Scientist: The target is a peptidase YpeB-like protein from Arenicella, possibly just one domain of it: MKHLNTLAAASSLLVATLAPIHSAQAAEVSSAGQAISICKEKAQIAHPDYKMSKSTKIREKRGVYNITLKVITEAENIKAYCKVTKDGEVSYAKA

The starting minibinder is: DNKYYRKLLKLKKKIIKTIEKIDKNKNSEQAQNDLVALIHAVKEVVKKAKKSGEDDSKEIKKLIEEIITILKKEAKKLGNPEIYEDVIDIINA

Folding the sequences together gives this model.
């Protein structure tokens, strides 16, 4: 079932017929803020009762952003570790 | 010239540039998260300066207050609760 997120748009939509090209657009992570945004998206997906999250620790080491999140859900506060490489690879794990 | 003062001065400059970026592209979640990363860097420098006993300098206190003032103004404008809470955490550091 697809969600209708809007799509109106953009000519870039037609590029999507070449679906393998998706990987090219996700490749590069160039700032700590971008890495944090990716990690917060993973938290939203991982926790269905997600309300918000806060970055409590951010480190970059050897091309990897190591981010600790405090994830606030309806039930509890959760500590999570998120690693994001500059190539866009992400690992997310509850502490 | 104190190393914590130099670090804070560099962070202040980056914070100002990031705020200008946010003001030009107000829907940029990534730029707001860049500001969050800078606030955490300020918190870490303040914590280290306190551990080494070097946070009592008038120049460092003034610079920290300037950074907090800039950040509070932006947090109020953005309505971003994470930024607001992170600024309060600097004060408590």
């Amino acid at each position: 079932m697809k969600h209708l997120n809007t799509l109106a748009a953009a000519s870039s939509l037609l590029v999507a017929t070449l679906a393998p090209i998706h990987s090219a657009q996700a490749a590069e992570v160039s700032s700590a803020g971008q890495a944090i945004s990716i990690c917060k998206e993973k938290a939203q997906i991982a926790h269905p009762d997600y309300k918000m999250s806060k970055s409590t620790k951010i480190r970059e080491k050897r091309g990897v952003y190591n981010i600790t999140l405090k994830v606030i859900t309806e039930a509890e506060n959760i500590k999570a570790y998120c690693k994001v490489t500059k190539d866009g690879e992400v690992s997310y794990a509850k502490a | 010239d104190n190393k914590y003062y130099r670090k804070l001065l560099k962070l202040k400059k980056k914070i100002i540039k990031t705020i200008e970026k946010i003001d030009k592209n107000k829907n940029s979640e990534q730029a707001q998260n860049d500001l969050v990363a800078l606030i955490h860097a300020v918190k870490e420098v303040v914590k280290k300066a306190k551990k080494s006993g070097e946070d009592d300098s008038k120049e460092i206190k003034k610079l920290i207050e300037e950074i907090i003032t800039i950040l509070k103004k932006e947090a109020k404008k953005l309505g971003n609760p994470e930024i607001y809470e992170d600024v309060i955490d600097i004060i408590n550091a």

Colleague: Every structure and binding effect we discuss is computed rather than measured.

Scientist: Does E29→K, in the binder's helix 2, weaken or strengthen the predicted association?

Colleague: It weakens it, so the starting sequence remains our working design. Glutamate and lysine both only graze target S37, so the contacts don't explain the loss. Added positive charge may be unwelcome near this lysine-rich site.

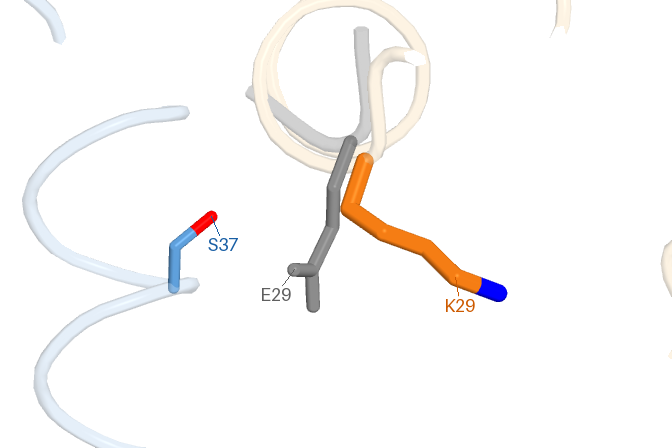
E29→K beside target S37, with the old side chain gray, the new one orange and target residues blue. Dashes in these pictures mark polar contacts in a single prediction; the text goes by what most predictions agree on, which may be fewer bonds.

Scientist: Tell me whether E29→D, Q30→F and N33→F together raise predicted binding.

Colleague: They don't; they lower it sharply, leaving no reliable bound arrangement. Binder Q30 normally rests against target Q34, while binder N33 fits against target G33 and I36 and hydrogen-bonds to S37. Phenylalanine cannot make that bond, and the rings may crowd the target's helix, though no substitution can be blamed individually.

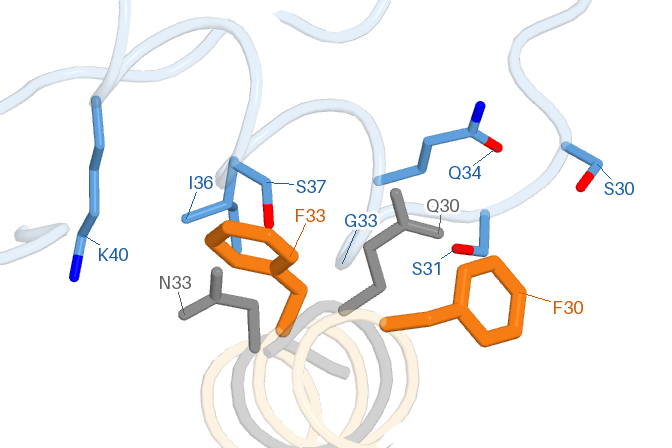
N33→F and Q30→F, laid onto the earlier pose, near target G33, Q34, I36 and S37.

Scientist: What is the net effect of V36→I, also in helix 2?

Colleague: None is predicted, so valine stays. It brushes target S55, and the longer isoleucine reaches I58 too, but only lightly. Binder D86 also loses its salt bridge to target K54, with no overall cost apparent.

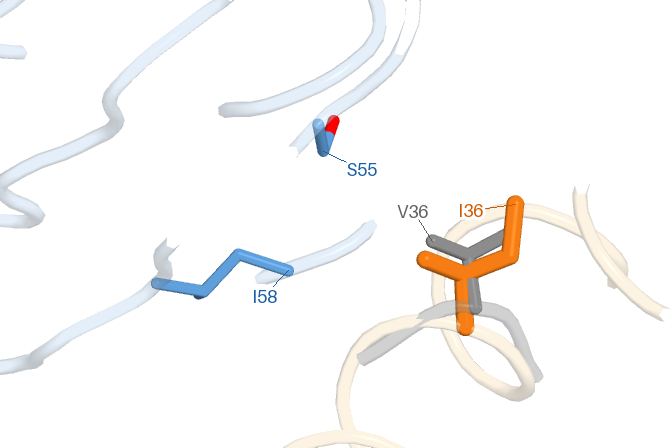
V36→I beside target S55 and I58.

Scientist: Is the I19→V variant, in helix 1, a weaker or stronger partner?

Colleague: Apparently neither, in the model, so isoleucine stays. The substitution trims a methyl group at a position where neither side chain has lasting contact with the target.

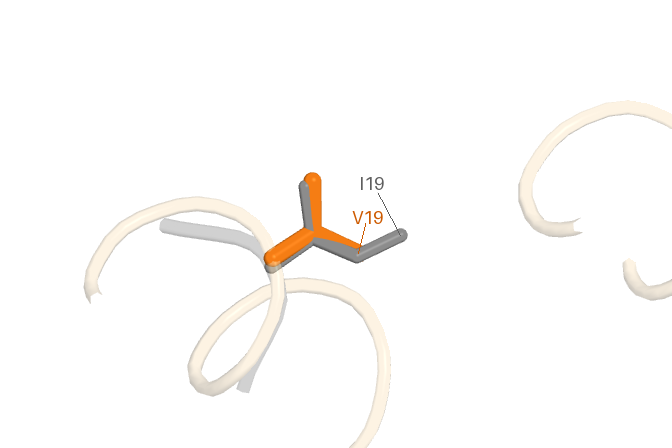
I19→V, with no target residue close enough to draw.

Scientist: Would you keep or drop E82→F, E85→D and D89→E, all in helix 4?

Colleague: Drop them; predicted binding suffers badly, and the docking becomes uncertain. Binder E82 forms a salt bridge with target K40, lies against K54 and hydrogen-bonds to the S55 backbone. Binder E85 pairs with target K54, which D89 skims. Losing the carboxylate at 82 is a plausible cause, but the other acids change length simultaneously.

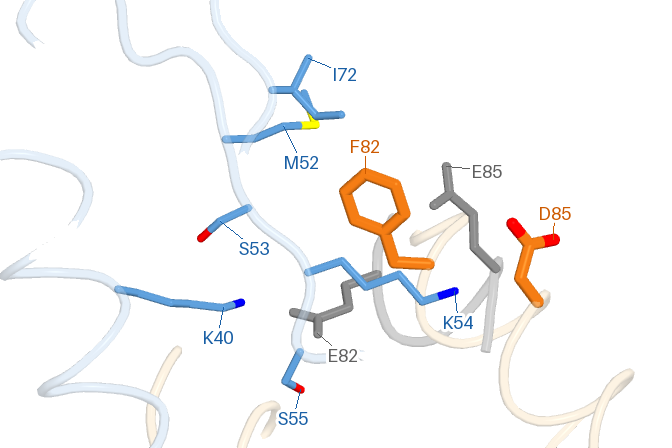
E82→F and E85→D near target K40, K54 and S55.

Scientist: Do Q30→S, E82→R and D89→E weaken or strengthen the modelled association?

Colleague: They weaken it greatly, and no dependable pose emerges. Serine offers less surface to target Q34, and arginine puts positive charge where glutamate meets target K40 and K54. Repulsion seems likely, although this step shares D89→E with the previous one, so position 82 isn't isolated.

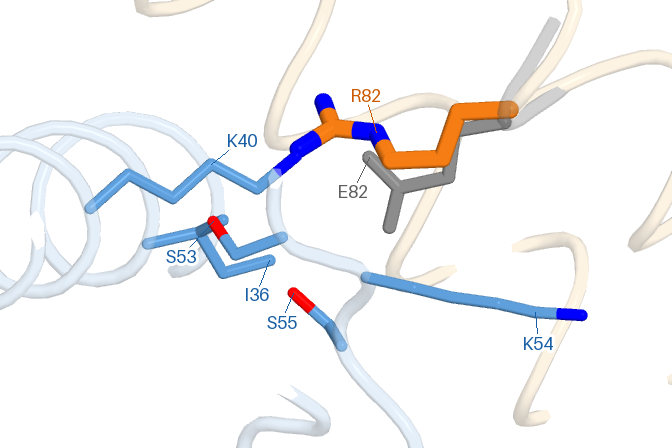
E82→R, laid onto the earlier pose, near target K40, K54 and S55.

Scientist: Say whether E85→Y alone raises predicted binding.

Colleague: It doesn't; binding is flat, and glutamate stays. Its salt bridge to target K54 gives way to a glancing touch from tyrosine. That bridge looks dispensable, perhaps because other binder acids remain nearby.

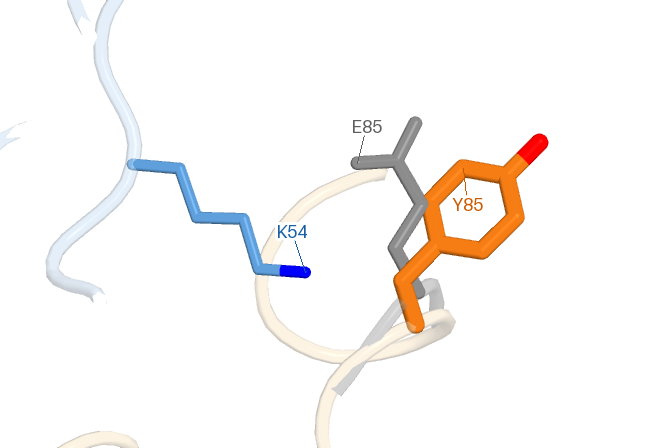
E85→Y beside target K54.

Scientist: What is the net effect of E82→R with D86→K?

Colleague: A large predicted loss, with no trustworthy placement of the binder. Acids that pair with target K40 and K54 both become positive, so attraction presumably turns into repulsion. We stay with the starting sequence.

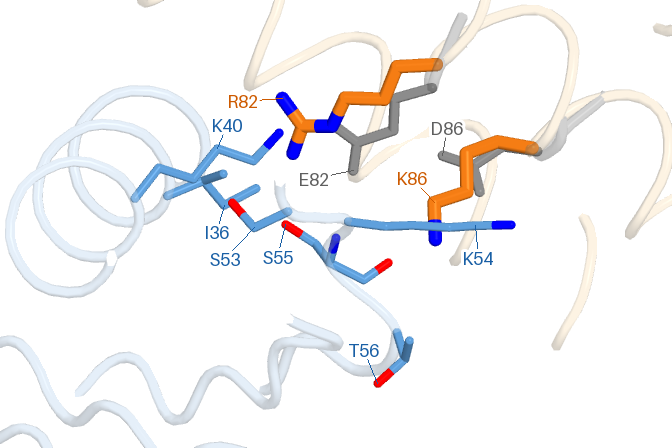
E82→R and D86→K, laid onto the earlier pose, near target K40, K54 and S55.

Scientist: Do E29→L, D34→T and D89→L make a weaker or stronger partner?

Colleague: Much weaker, it appears, as the model cannot settle on a complex. Binder E29 and D89 only skim the target, but D34 nestles against target G33 and hydrogen-bonds to its backbone and to S31. Aspartate suits the start of a helix like this one, where backbone NH groups are exposed. Threonine may fit poorly there, though the overall loss of negative charge could also matter.

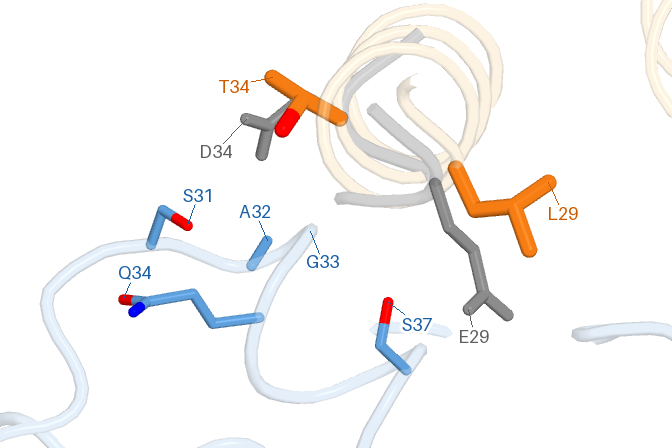
D34→T and E29→L near target S31, G33 and S37.

Scientist: Would you keep or drop D34→N, V36→Y and H40→M?

Colleague: Drop them; computed binding falls steeply, and the pose is unreliable. Asparagine removes the charge at binder 34, and tyrosine adds bulk near target S55. Methionine cannot reproduce the hydrogen bond from binder H40 to the target's S55 backbone. Any of these could contribute.

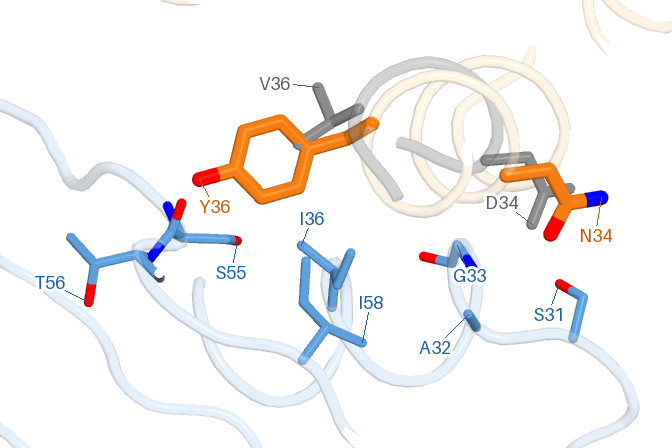
D34→N and V36→Y, laid onto the earlier pose, near target S31, G33, S55 and I58.

Scientist: Do H40→L, K58→F and D86→N weaken or strengthen the predicted association?

Colleague: They strengthen it, and this becomes the working design. Histidine lies against target T56 and I58. Leucine gives up its hydrogen bond but covers the target strand from S55 through I58, and binder A37 now meets I58 as well. Binder N86 loses the salt bridge, only brushing target K54 and S55, while binder 58, in helix 3, has no stable contact either way. Broader nonpolar packing may explain the gain, but leucine isn't tested alone.

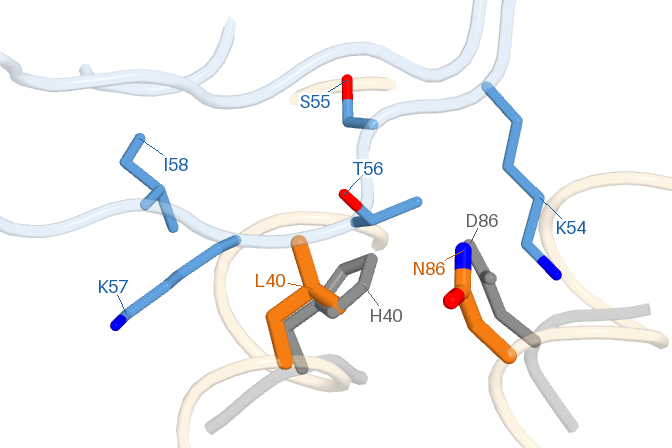
H40→L and D86→N along target K54, S55, T56, K57 and I58.

Scientist: Tell me whether Q30→V raises predicted binding.

Colleague: It does, so it joins the working design. At this stage glutamine hydrogen-bonds to target S31 and rests on Q34. Valine loses that bond but sits against both G33 and Q34. Glycine leaves the target's backbone exposed, and a compact nonpolar group probably covers it well.

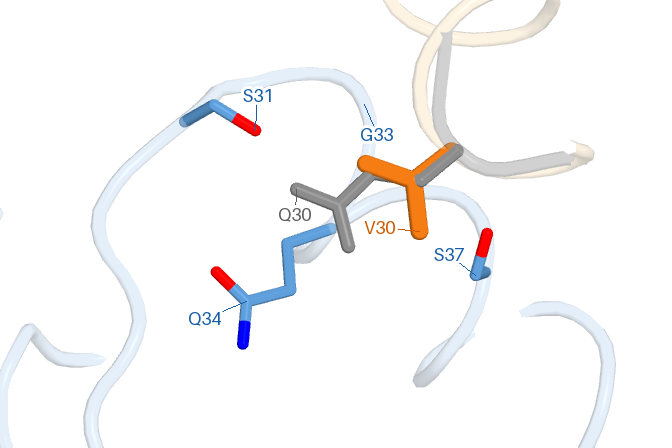
Q30→V beside target S31, G33 and Q34.

Scientist: What is the net effect of K43→S, in helix 2?

Colleague: No net effect is expected, so lysine stays. Its faint contact with target T56 disappears, as does a salt bridge that binder D89 by now makes with target K54. Again, an individual bridge to K54 seems expendable.

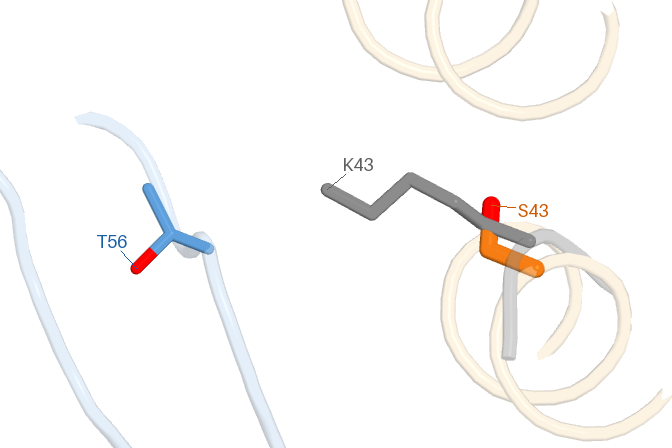
K43→S near target T56.

Scientist: With S28→D and P81→Q, is the binder a weaker or stronger partner?

Colleague: Stronger, the model suggests, and both carry forward. Position 28 is in a loop and 81 in helix 4, and neither holds a contact with the target before or after. The contacts therefore offer no explanation; altered charge or helix geometry is only a guess.

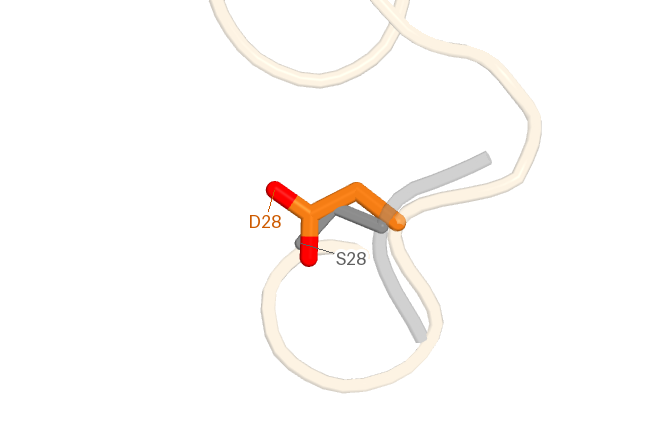
S28→D, with no target residue close enough to draw.

Scientist: Would you keep or drop I19→V combined with V87→T?

Colleague: Either would do, since predicted binding doesn't shift; the working design goes on without them. Position 19 shrinks and position 87, in helix 4, gains a hydroxyl, but neither engages the target in either form.

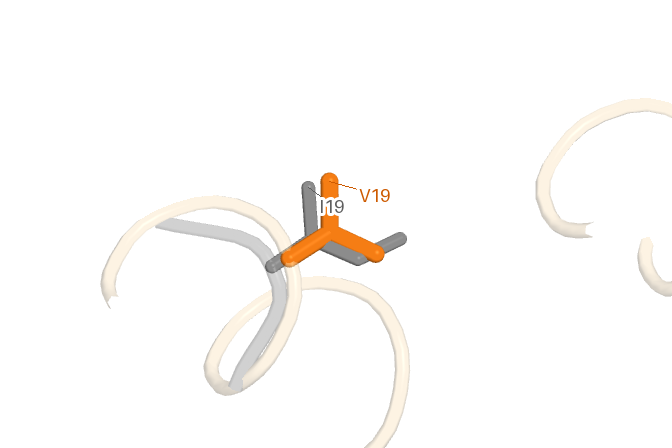
I19→V, with no target residue near enough to show.

Scientist: Does A41→M weaken or strengthen the modelled association?

Colleague: It does neither, so alanine stays. Although it neighbors binder L40, position 41 makes no persistent target contact, even with methionine's longer reach.

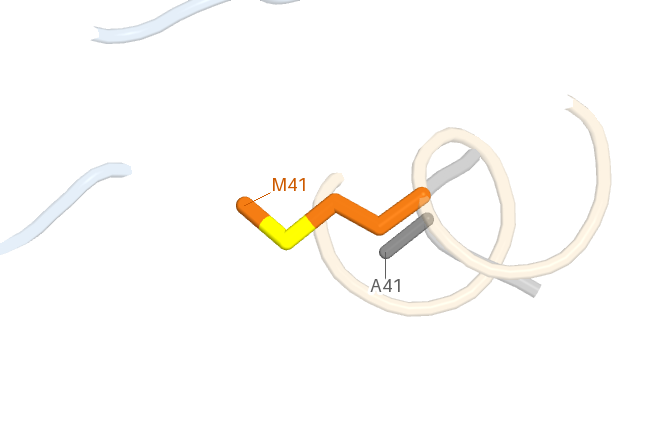
A41→M, with no target residue close enough to draw.

Scientist: Which design comes out best overall?

Colleague: The one carrying S28→D, Q30→V, H40→L, K58→F, P81→Q and D86→N. It is predicted to bind far better than the start, with a confidently modelled interface: DNKYYRKLLKLKKKIIKTIEKIDKNKNDEVAQNDLVALILAVKEVVKKAKKSGEDDSFEIKKLIEEIITILKKEAKKLGNQEIYENVIDIINA

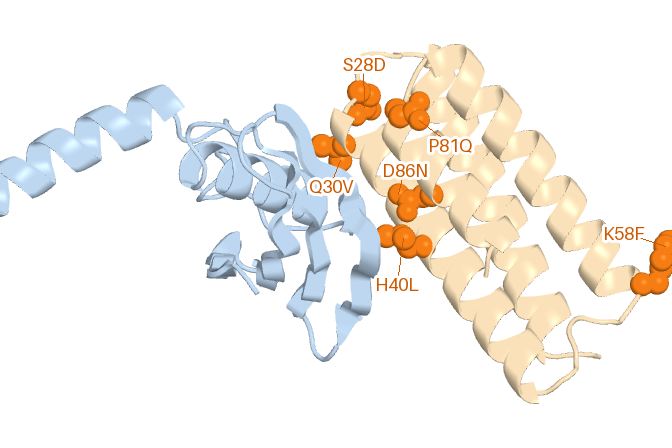
The final complex, with the target pale blue, the binder pale orange and side chains that differ from the start as orange spheres.

Scientist: So what does this target want from a binder?

Colleague: The predictions favor close packing from helix 2 and an acidic face on helix 4. On helix 2, they favor compact, nonpolar V30 against target G33 and Q34, the only gain traced to a single substitution. Binder L40 and A37 supply nonpolar contact along target S55 to I58. Between these patches, the short polar side chains of binder N33 and D34 hydrogen-bond to target S37, S31 and the G33 backbone.

On helix 4, binder E82 pairs with target K40 and hydrogen-bonds to the S55 backbone, which binder N86 also does in the final model. Binder E85 and D89 pair with target K54, though single bridges there appear dispensable.

Every variant replacing binder N33, D34 or E82 loses heavily in the predictions, always alongside other substitutions, so preserving them is the cautious choice. The predictions argue against lysine at binder 29 and, less directly, against positive charges facing the target's lysines or bulky rings crowded against its helix.